User: The target is an ArsR family transcriptional regulator from Halobacteria.

Target sequence: MPEDTDAAADADPEDAFALIGNETRAAILRTLGERPHDGVSFSELREAVDPEIDSGQFNYHLSQLVGQFVDRGEDGYTMRAEGLTLYRLIRAGSVNRRASLDAFEIGTDCYFCETPVEGHYDEGNFELRCPGCDHVYAHTKLPPSAVESGDRGDLLDRVDQYNRHEMLAYARGVCPICAGVLDFEFVRGEDVWTEGSGRLDVFVGCHCDHCGSSQYMSVGLTHLYHPAVVSFFHDHGVDVTGRPHWELEWAMTDRHLTVRSTDPWEVALSIPCEDERLELVVDGELSVEATRS

Starting binder: GDLLSEVITYLRMQGYLVKRLSAEGNIYKFKIEFKKYRHYVVTVSDGERVDVEVEALDPEAKPEDVELLRRLVKADFKFVKKVVELFGN

The two are predicted to dock like this:
């Protein structure tokens, strides 16, 4: 049965800093992070962190941070941009925490083999996978703080929305990591690096030339927020943006996808809702022609 | 603990697809996808200096991308290591 790992328990933000091996440096970072642009004198900082600490000892710890994360100026100590980034990463657990969730059933059966799909988290990755056929439905980059919150029922909703936010940024051509411009291309399933990717023949690959980040999306997921798609489902009384994306079979499989040609690329996705269909014809530039029938 | 866990977590948060391969002593290996869907094996040796080796698995990989990846991983590894040293688990 799913887990009951301690990672699912609520974590006090103070606990994130307590896991750091030096409480004085963590407290310095916290104090300055809470006031990122206000100068704090040595005396004020020492008093806020530990008024009983020896001044030499305190200065030793503070000097470890100065130059990389903290600036010394005329108005005292302030957080550098790198320090603020570090503070936020530490608060999220992204650099200094180890969290995991053993595999658990998510409530959806595999579209290919009907085995219950499982969610699992390790090392910053939340993965949805069919244990029967090894098809991977999703990889979601998720900071440890997200799985350390106490409500397991809420986790899947947050994973869905977090993944949708990244997919939308990629689909709109803007890197969610560095805001750089993305390149797109159709990619054959055999060329996609994820376990179980052999179930889908075609993906849209997105990559950023600036920072090197990349994402693979099914053709359906790439267009999840396309105005024609949202409008089509809205006209049928369906909020396609409000249900977990893995529950949208037309987006998670290629059963409704036809590859019309590959040189040049043209694919057709026939999205069903009730007794009507929305056809998206997508070319190699990812331009879309939408037609209802 | 295993510094590779923190490195992998961080690289994933930076948008990379990463797969753990090994962590033995001060030598860490992982597979990563970088630019144009190319795959690399990265070996980090954490001795007196941090040394990073990158092996391209695809014949179409560009030498400039190999070098860029090497520099990025070296910088990120040093950053994660420093954070762990200063704020250690």

Model: Every structure and outcome here is predicted, and none rests on a binding measurement.

User: True or false: relative to the starting binder, our first parent, R20V+F79I would favor binding.

Model: False; it is predicted to disfavor binding, so the parent stays. The binder's Arg20, in strand 1, forms a salt bridge with target Glu123, which the short, uncharged valine only grazes. In helix 2, Phe79 rests against target Phe69 and Leu89, whereas isoleucine meets target Phe17 instead. The binder's Asp2 and Glu6 also lose their bonds to target Arg98. Either substitution could be responsible.

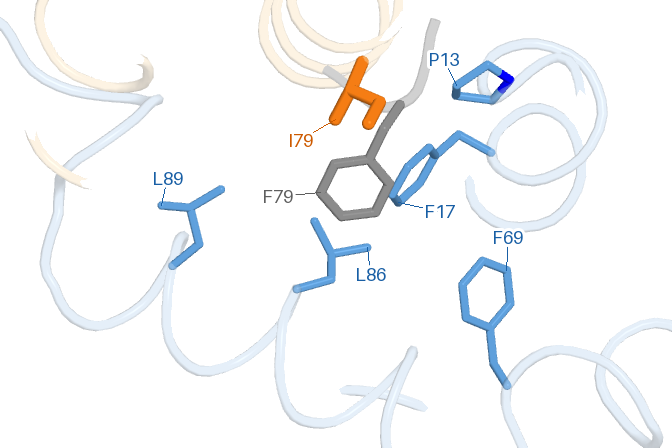
F79I near target Phe17, Phe69 and Leu89, with the old side chain gray, the new one orange and target residues blue. Throughout, dashed lines are the polar contacts of just the one model drawn; the text goes by what most predictions agree on, which may be fewer bonds.

User: Give me a call on F34I+Y37H: keep, cut, or indifferent?

Model: Indifferent; predicted binding is flat, and the parent stays. In strand 2, isoleucine loosens Phe34's contact with target Gly212. Tyr37, in strand 3, lies along target Glu185, His207 and Tyr216 and hydrogen-bonds to the target backbone at Gly205 and Cys206. Histidine reaches only Glu185, but hydrogen-bonds to it, which may compensate.

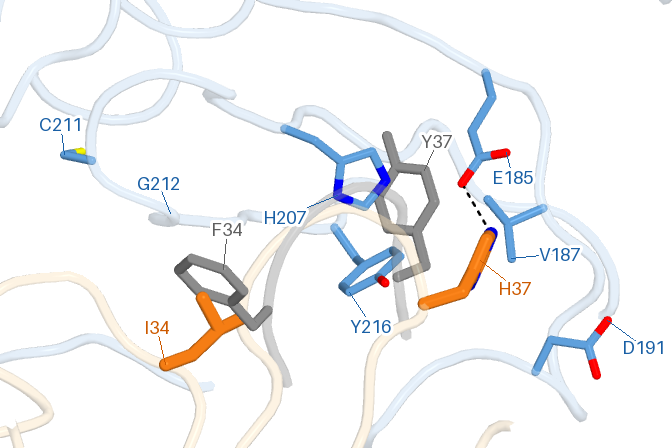
Y37H and F34I with target Glu185, His207, Gly212 and Tyr216.

User: What's the likely effect of S5R+E6D?

Model: Likely no real change in predicted binding, so neither is adopted. In helix 1, Ser5's hydrogen bond to target Glu123 gives way to an arginine salt bridge with target Asp122. Asp6 keeps Glu6's salt bridge to target Arg98 but no longer reaches target Val95. This looks like an even exchange of polar contacts.

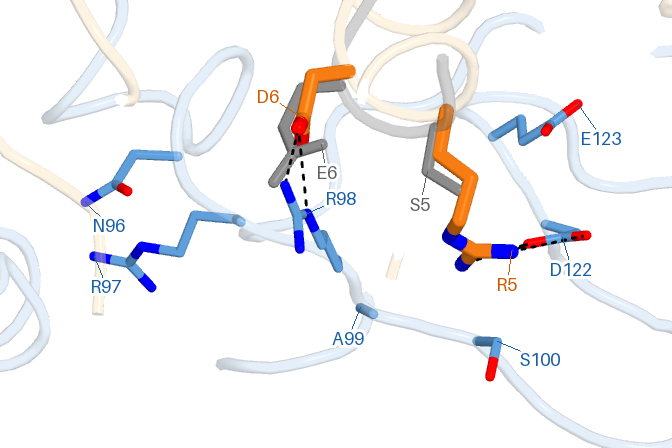
S5R and E6D beside target Arg98, Asp122 and Glu123.

User: After D2Y+R12L+K19Y, how well does this binder bind?

Model: Less well than before, by prediction, so the parent stands. Arg12, in helix 1, hydrogen-bonds to the backbone of target Glu123; leucine touches target Gly124 and Asn125, but its side chain cannot donate that bond. Near the binder's N-terminus, Tyr2 leans on target Arg98 without Asp2's backbone hydrogen bond. In strand 1, Lys19 meets target Trp193, while tyrosine goes to target His139. Trading hydrogen bonds for simple contact may be the cost.

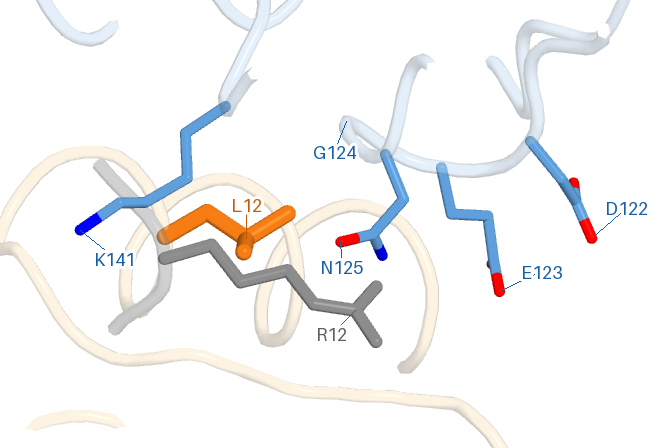
R12L next to target Glu123, Gly124 and Asn125.

User: True or false: relative to the parent, L17R+I32L would favor binding.

Model: False; predicted binding is essentially unaffected, and the parent stays. The binder's loop residue Leu17 lies against target Trp193 and Tyr216. Arginine keeps the Tyr216 contact and swaps the other for a hydrogen bond to target Thr194, suggesting room for a long polar side chain. Position 32, in strand 2, only skims Trp193 either way.

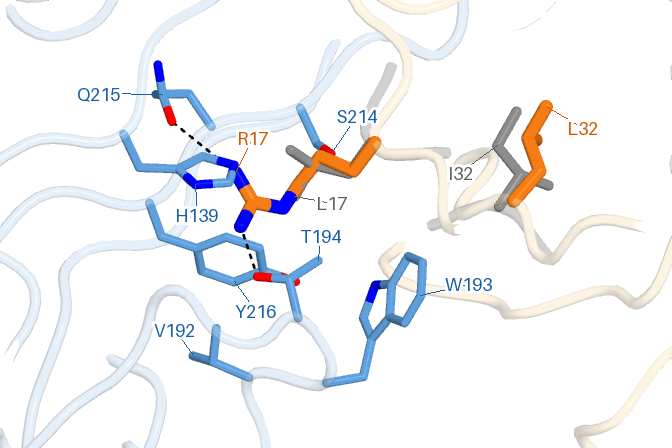
L17R and I32L near target Trp193, Thr194 and Tyr216.

User: Your call on E6Y+V84N: keep, cut, or indifferent?

Model: Keep; predicted binding improves, and this becomes the parent. Tyr6 gives up the salt bridge to target Arg98 but extends along the target's loop at Val95, Asn96 and Arg97. In helix 2, Val84 hardly reaches that loop, whereas asparagine hydrogen-bonds to Val95's backbone and touches Asn96. A broad ring and an amide plausibly suit a loop with available backbone, though their separate contributions are unknown.

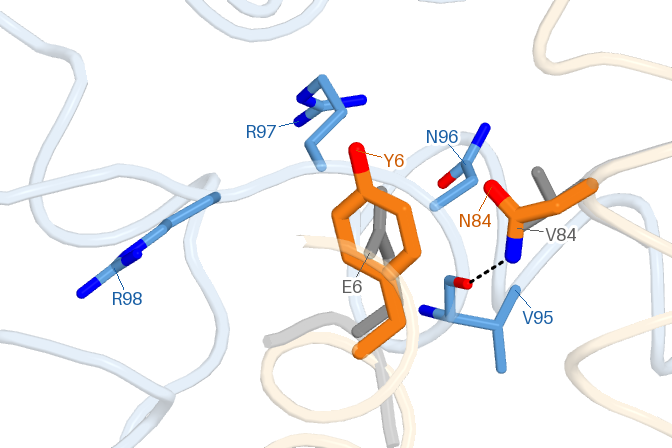
E6Y and V84N along target Val95, Asn96, Arg97 and Arg98.

User: What's the likely effect of Q14L+I32V+N84F?

Model: Likely a loss in predicted binding, so all are dropped. Phe84 touches target Val95 but cannot make Asn84's hydrogen bond to its backbone. Binder positions 14, in helix 1, and 32 remain at the fringe of the interface. That makes the missing bond the leading suspect, although the binder's Lys35 also loses a backbone bond to target Gly212.

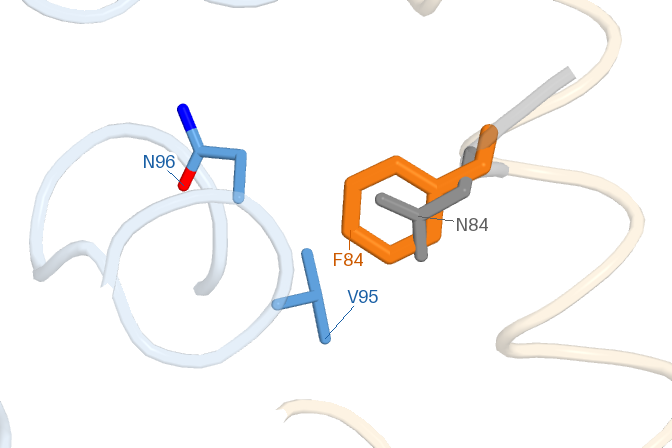
N84F beside target Val95 and Asn96.

User: After S5Y+R12Y+G15Y, how well does it bind?

Model: Probably far less well, the prediction says, and the parent stays. In the parent, Ser5 and Arg12 both hydrogen-bond to target Glu123, and the loop residue Gly15 sits near target Lys141, Ile177 and Ser214. The variant has no reliable placement on the target, so its contacts are unknown. Bulky rings may crowd these sites, but that is conjecture.

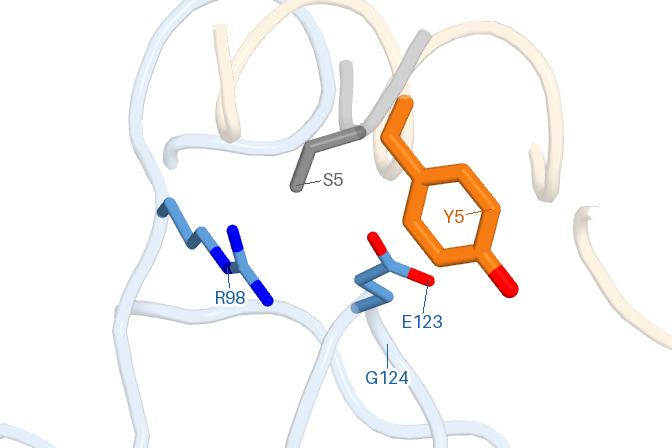
S5Y near target Arg98, Glu123 and Gly124, with the variant laid onto the earlier design's pose.

User: True or false: M13L+K31H+K35P would favor binding over the parent.

Model: False; predicted binding holds about level, so nothing is carried forward. In helix 1, leucine keeps Met13's contacts with target Lys141, Leu142 and Pro143, exchanging target Gly124 for Ser94. His31, in strand 2, stays on target Trp193 and adds Thr194. Proline forfeits the hydrogen bonds from the loop residue Lys35 to target Asp209 and Gly212. New contact between the binder's Ser5 and target Arg98 may offset that.

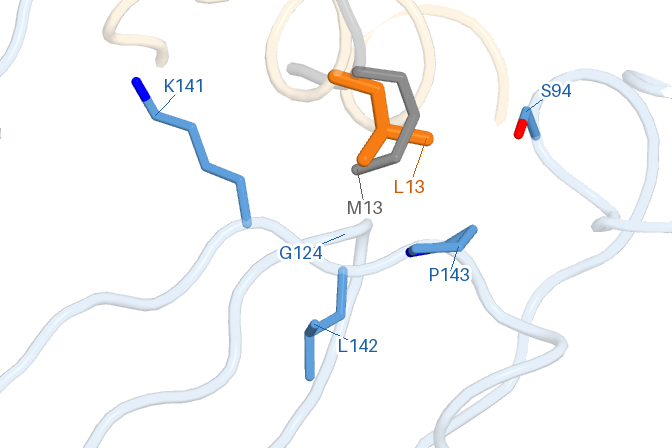
M13L among target Ser94, Lys141, Leu142 and Pro143.

User: Keep, cut, or indifferent on R12W+Y16L+R20L?

Model: Cut; predicted binding worsens sharply. Trp12 moves to target His139 and Lys141, abandoning Arg12's bond to the target's Glu123 backbone. The loop residue Tyr16 hydrogen-bonds to the backbone of target Cys211 and lies over Gly212 and Ser213, while Leu16 makes no lasting contact. Neither does Leu20, so the Glu123 salt bridge goes too. Removing these polar anchors together probably explains the size of the loss.

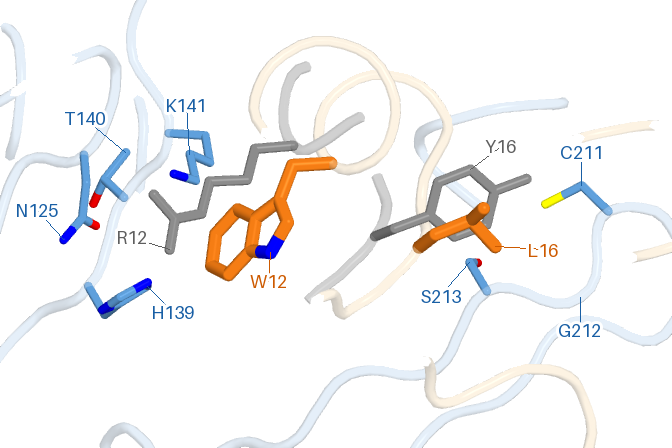
R12W and Y16L with target His139, Lys141, Cys211 and Gly212.

User: What's the likely effect of Y6H+L86M+F87W?

Model: Likely little change in predicted binding; the parent stays. His6 covers the same target loop residues as tyrosine. At the end of the binder's helix 2, Met86 shifts from target Arg25 toward Gly21, Asn22 and Glu23, and its backbone bond moves from Arg25 to Arg30. Trp87 retains Phe87's contacts with target Ala26, Leu29 and Ile90. Similar chemistry seems to be accommodated with some rearrangement.

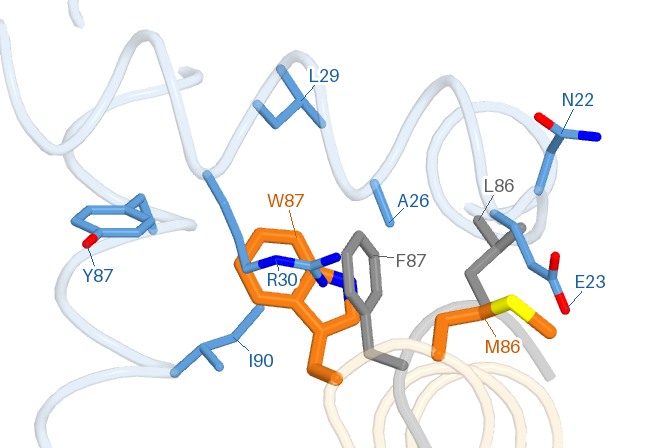
F87W and L86M against target Asn22, Ala26, Leu29 and Ile90.

User: After T9I+Y37K+V83N, how well does it bind?

Model: Less well in the prediction, so the parent stands. In helix 1, Ile9 touches more of the target but lacks the hydroxyl that bonds Thr9 to the target's Glu123 backbone. Lys37 trades tyrosine's broad contact for a salt bridge with target Glu185. In helix 2, polar Asn83 loses Val83's contact with target Leu86, and the neighboring Asn84 releases target Val95. Histidine was tolerated at 37, hinting that positions 9 and 83 matter more, but none is isolated.

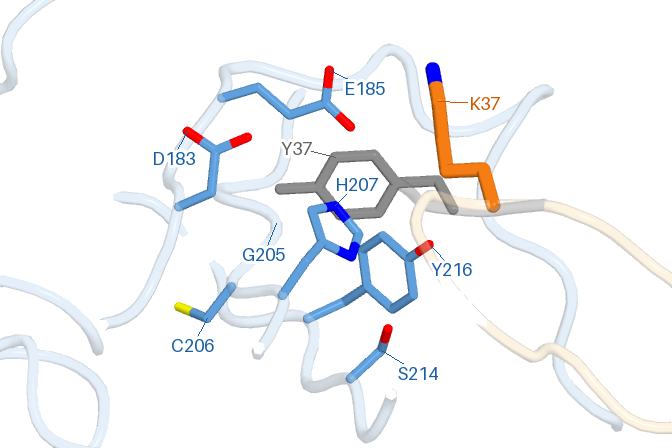
Y37K near target Glu185, His207 and Tyr216.

User: True or false: relative to the parent, E33Q+T43I+P59E would favor binding.

Model: True, as predicted, and this becomes the parent. In strand 2, Gln33 keeps Glu33's hydrogen bonds to target Ser214 and Tyr216 while shedding the charge and the contact with target Trp193. Binder positions 43, in strand 3, and 59, in a loop, have no persistent target contact before or after. Elsewhere, the binder's Asp2 gains a salt bridge with target Arg98. A neutral amide may suit this site, but the contacts do not clearly explain the gain.

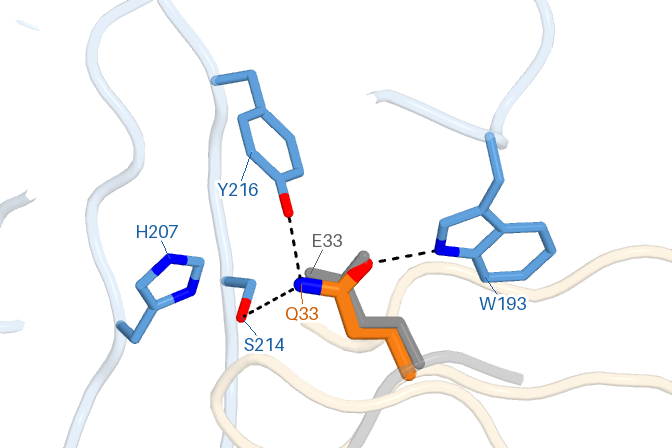
E33Q beside target Trp193, Ser214 and Tyr216.

User: Give me a call on T9A+Q14M+F34Q.

Model: Cut; predicted binding drops steeply. Thr9 fits among target Ser94, Glu123 and Pro144, and the smaller alanine reaches only Glu123. The binder's nearby Met13 also loses target Gly124 and Leu142. Met14 remains peripheral, and Gln34 touches target Gly212 as phenylalanine does. A looser seat for helix 1 is plausible, though the other substitutions may contribute.

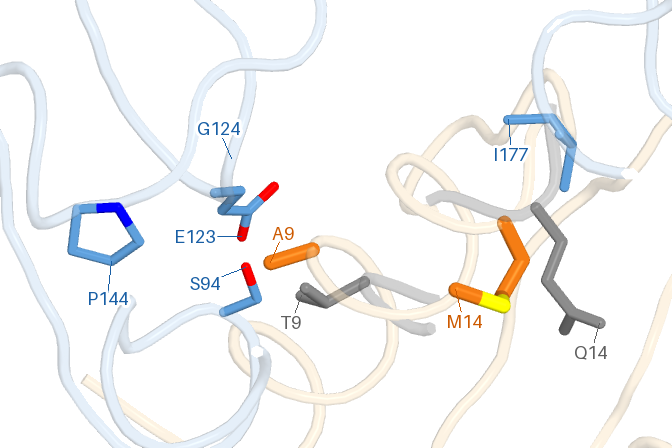
T9A and Q14M with target Ser94, Glu123, Pro144 and Ile177.

User: What's the likely effect of M13L+Q33I+E85N?

Model: Likely weaker predicted binding, so the parent stays. Ile33 touches target Trp193 and Tyr216 but cannot make glutamine's hydrogen bonds, and the binder's Lys35 loses backbone bonds to target His207 and Ser214. Asn85, in helix 2, gives up only a faint contact with target Arg25. Leu13 sits as it did in the neutral round 9, which points tentatively to position 33.

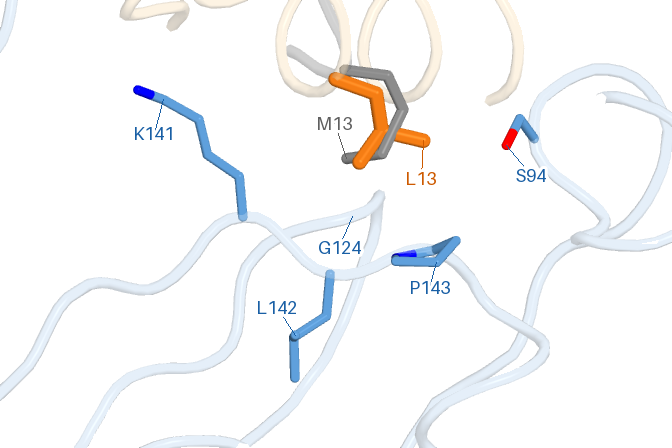
M13L with target Ser94, Gly124, Lys141 and Pro143.

User: After G15N+Y16G+L86K, how well does it bind?

Model: Much less well, going by the prediction; all are dropped. Asn15 hydrogen-bonds to target Lys141 and Tyr170 but loses glycine's backbone pairing with target Ser214. Gly16 has none of tyrosine's contacts around target Cys211. Lys86 leaves target Arg25 for Gly21 and Asn22. Disruption of the binder's loop at 15 and 16 may dominate, since the binder's Gln33 also lets go of Ser214.

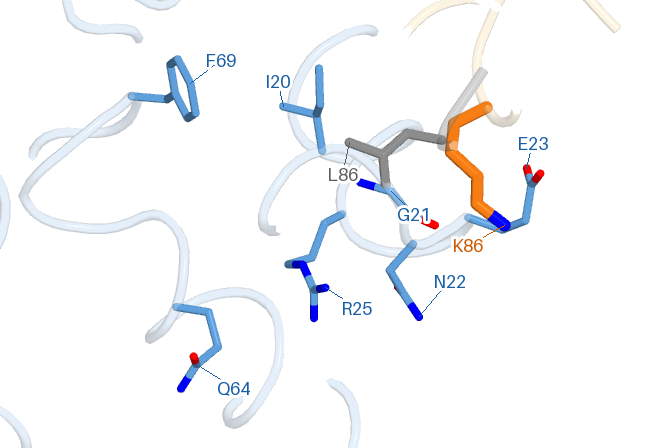
L86K near target Gly21, Asn22 and Arg25.

User: True or false: V83P+L86Y would favor binding over the parent.

Model: False; it is predicted to disfavor binding, and the parent stays. Pro83 keeps valine's contact with target Val95 but loses target Leu86, and proline tends to distort helices. Tyr86 exchanges leucine's backbone bond to target Arg25 for bonds to target Gly21 and Arg30. Methionine shifted similarly in a neutral round, so the proline is the likelier cause.

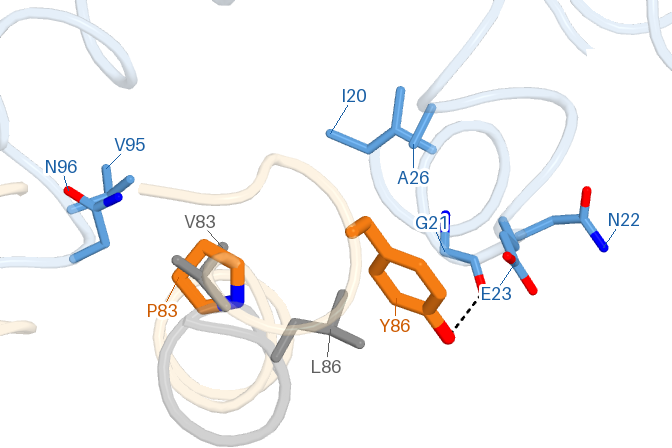
L86Y and V83P near target Gly21, Ala26 and Val95, with the old binder laid onto the new pose.

User: Which design is best overall?

Model: The round 13 design, carrying E6Y+E33Q+T43I+P59E+V84N. It is predicted to bind far better than the starting binder, with a confidently modelled interface.

Final binder: GDLLSYVITYLRMQGYLVKRLSAEGNIYKFKIQFKKYRHYVVIVSDGERVDVEVEALDEEAKPEDVELLRRLVKADFKFVKKVNELFGN

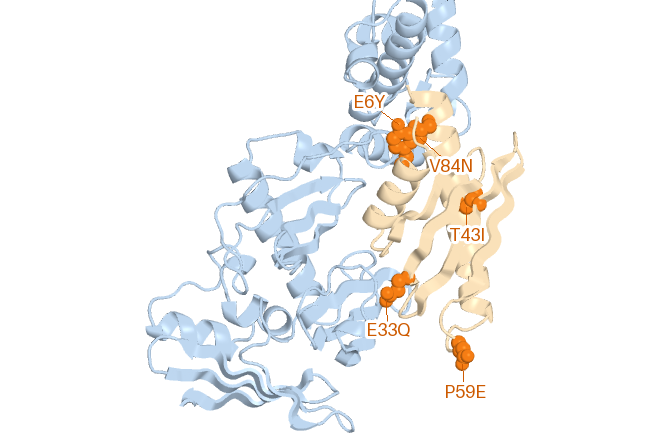
The final complex, with the target pale blue, the binder pale orange and side chains that differ from the start as orange spheres.

User: What does this target want from a binder?

Model: Substitutions always came in groups, so these preferences are inferred. Around target Glu123, the predictions favor binder Arg12 and Arg20 for polar bonds, a snug Thr9, and methionine or leucine at 13 against target Leu142 and Pro143. Along the target loop from Val95 to Arg98, they favor a ring at binder position 6, tyrosine or histidine, and hydrogen-bonding Asn84.

From target Cys211 to Tyr216, they favor binder Gly15, Tyr16 and a hydrogen-bonding side chain at 33, with glutamine in the best design. Against the target's helices, they favor nonpolar Phe79 and Val83 and an aromatic at 87. Binder positions 17, 31, 35 and 37 appear more forgiving.

The predictions argue against replacing the polar anchors with hydrophobic side chains, enlarging Gly15, shrinking Thr9 or Tyr16, and putting proline or asparagine at 83.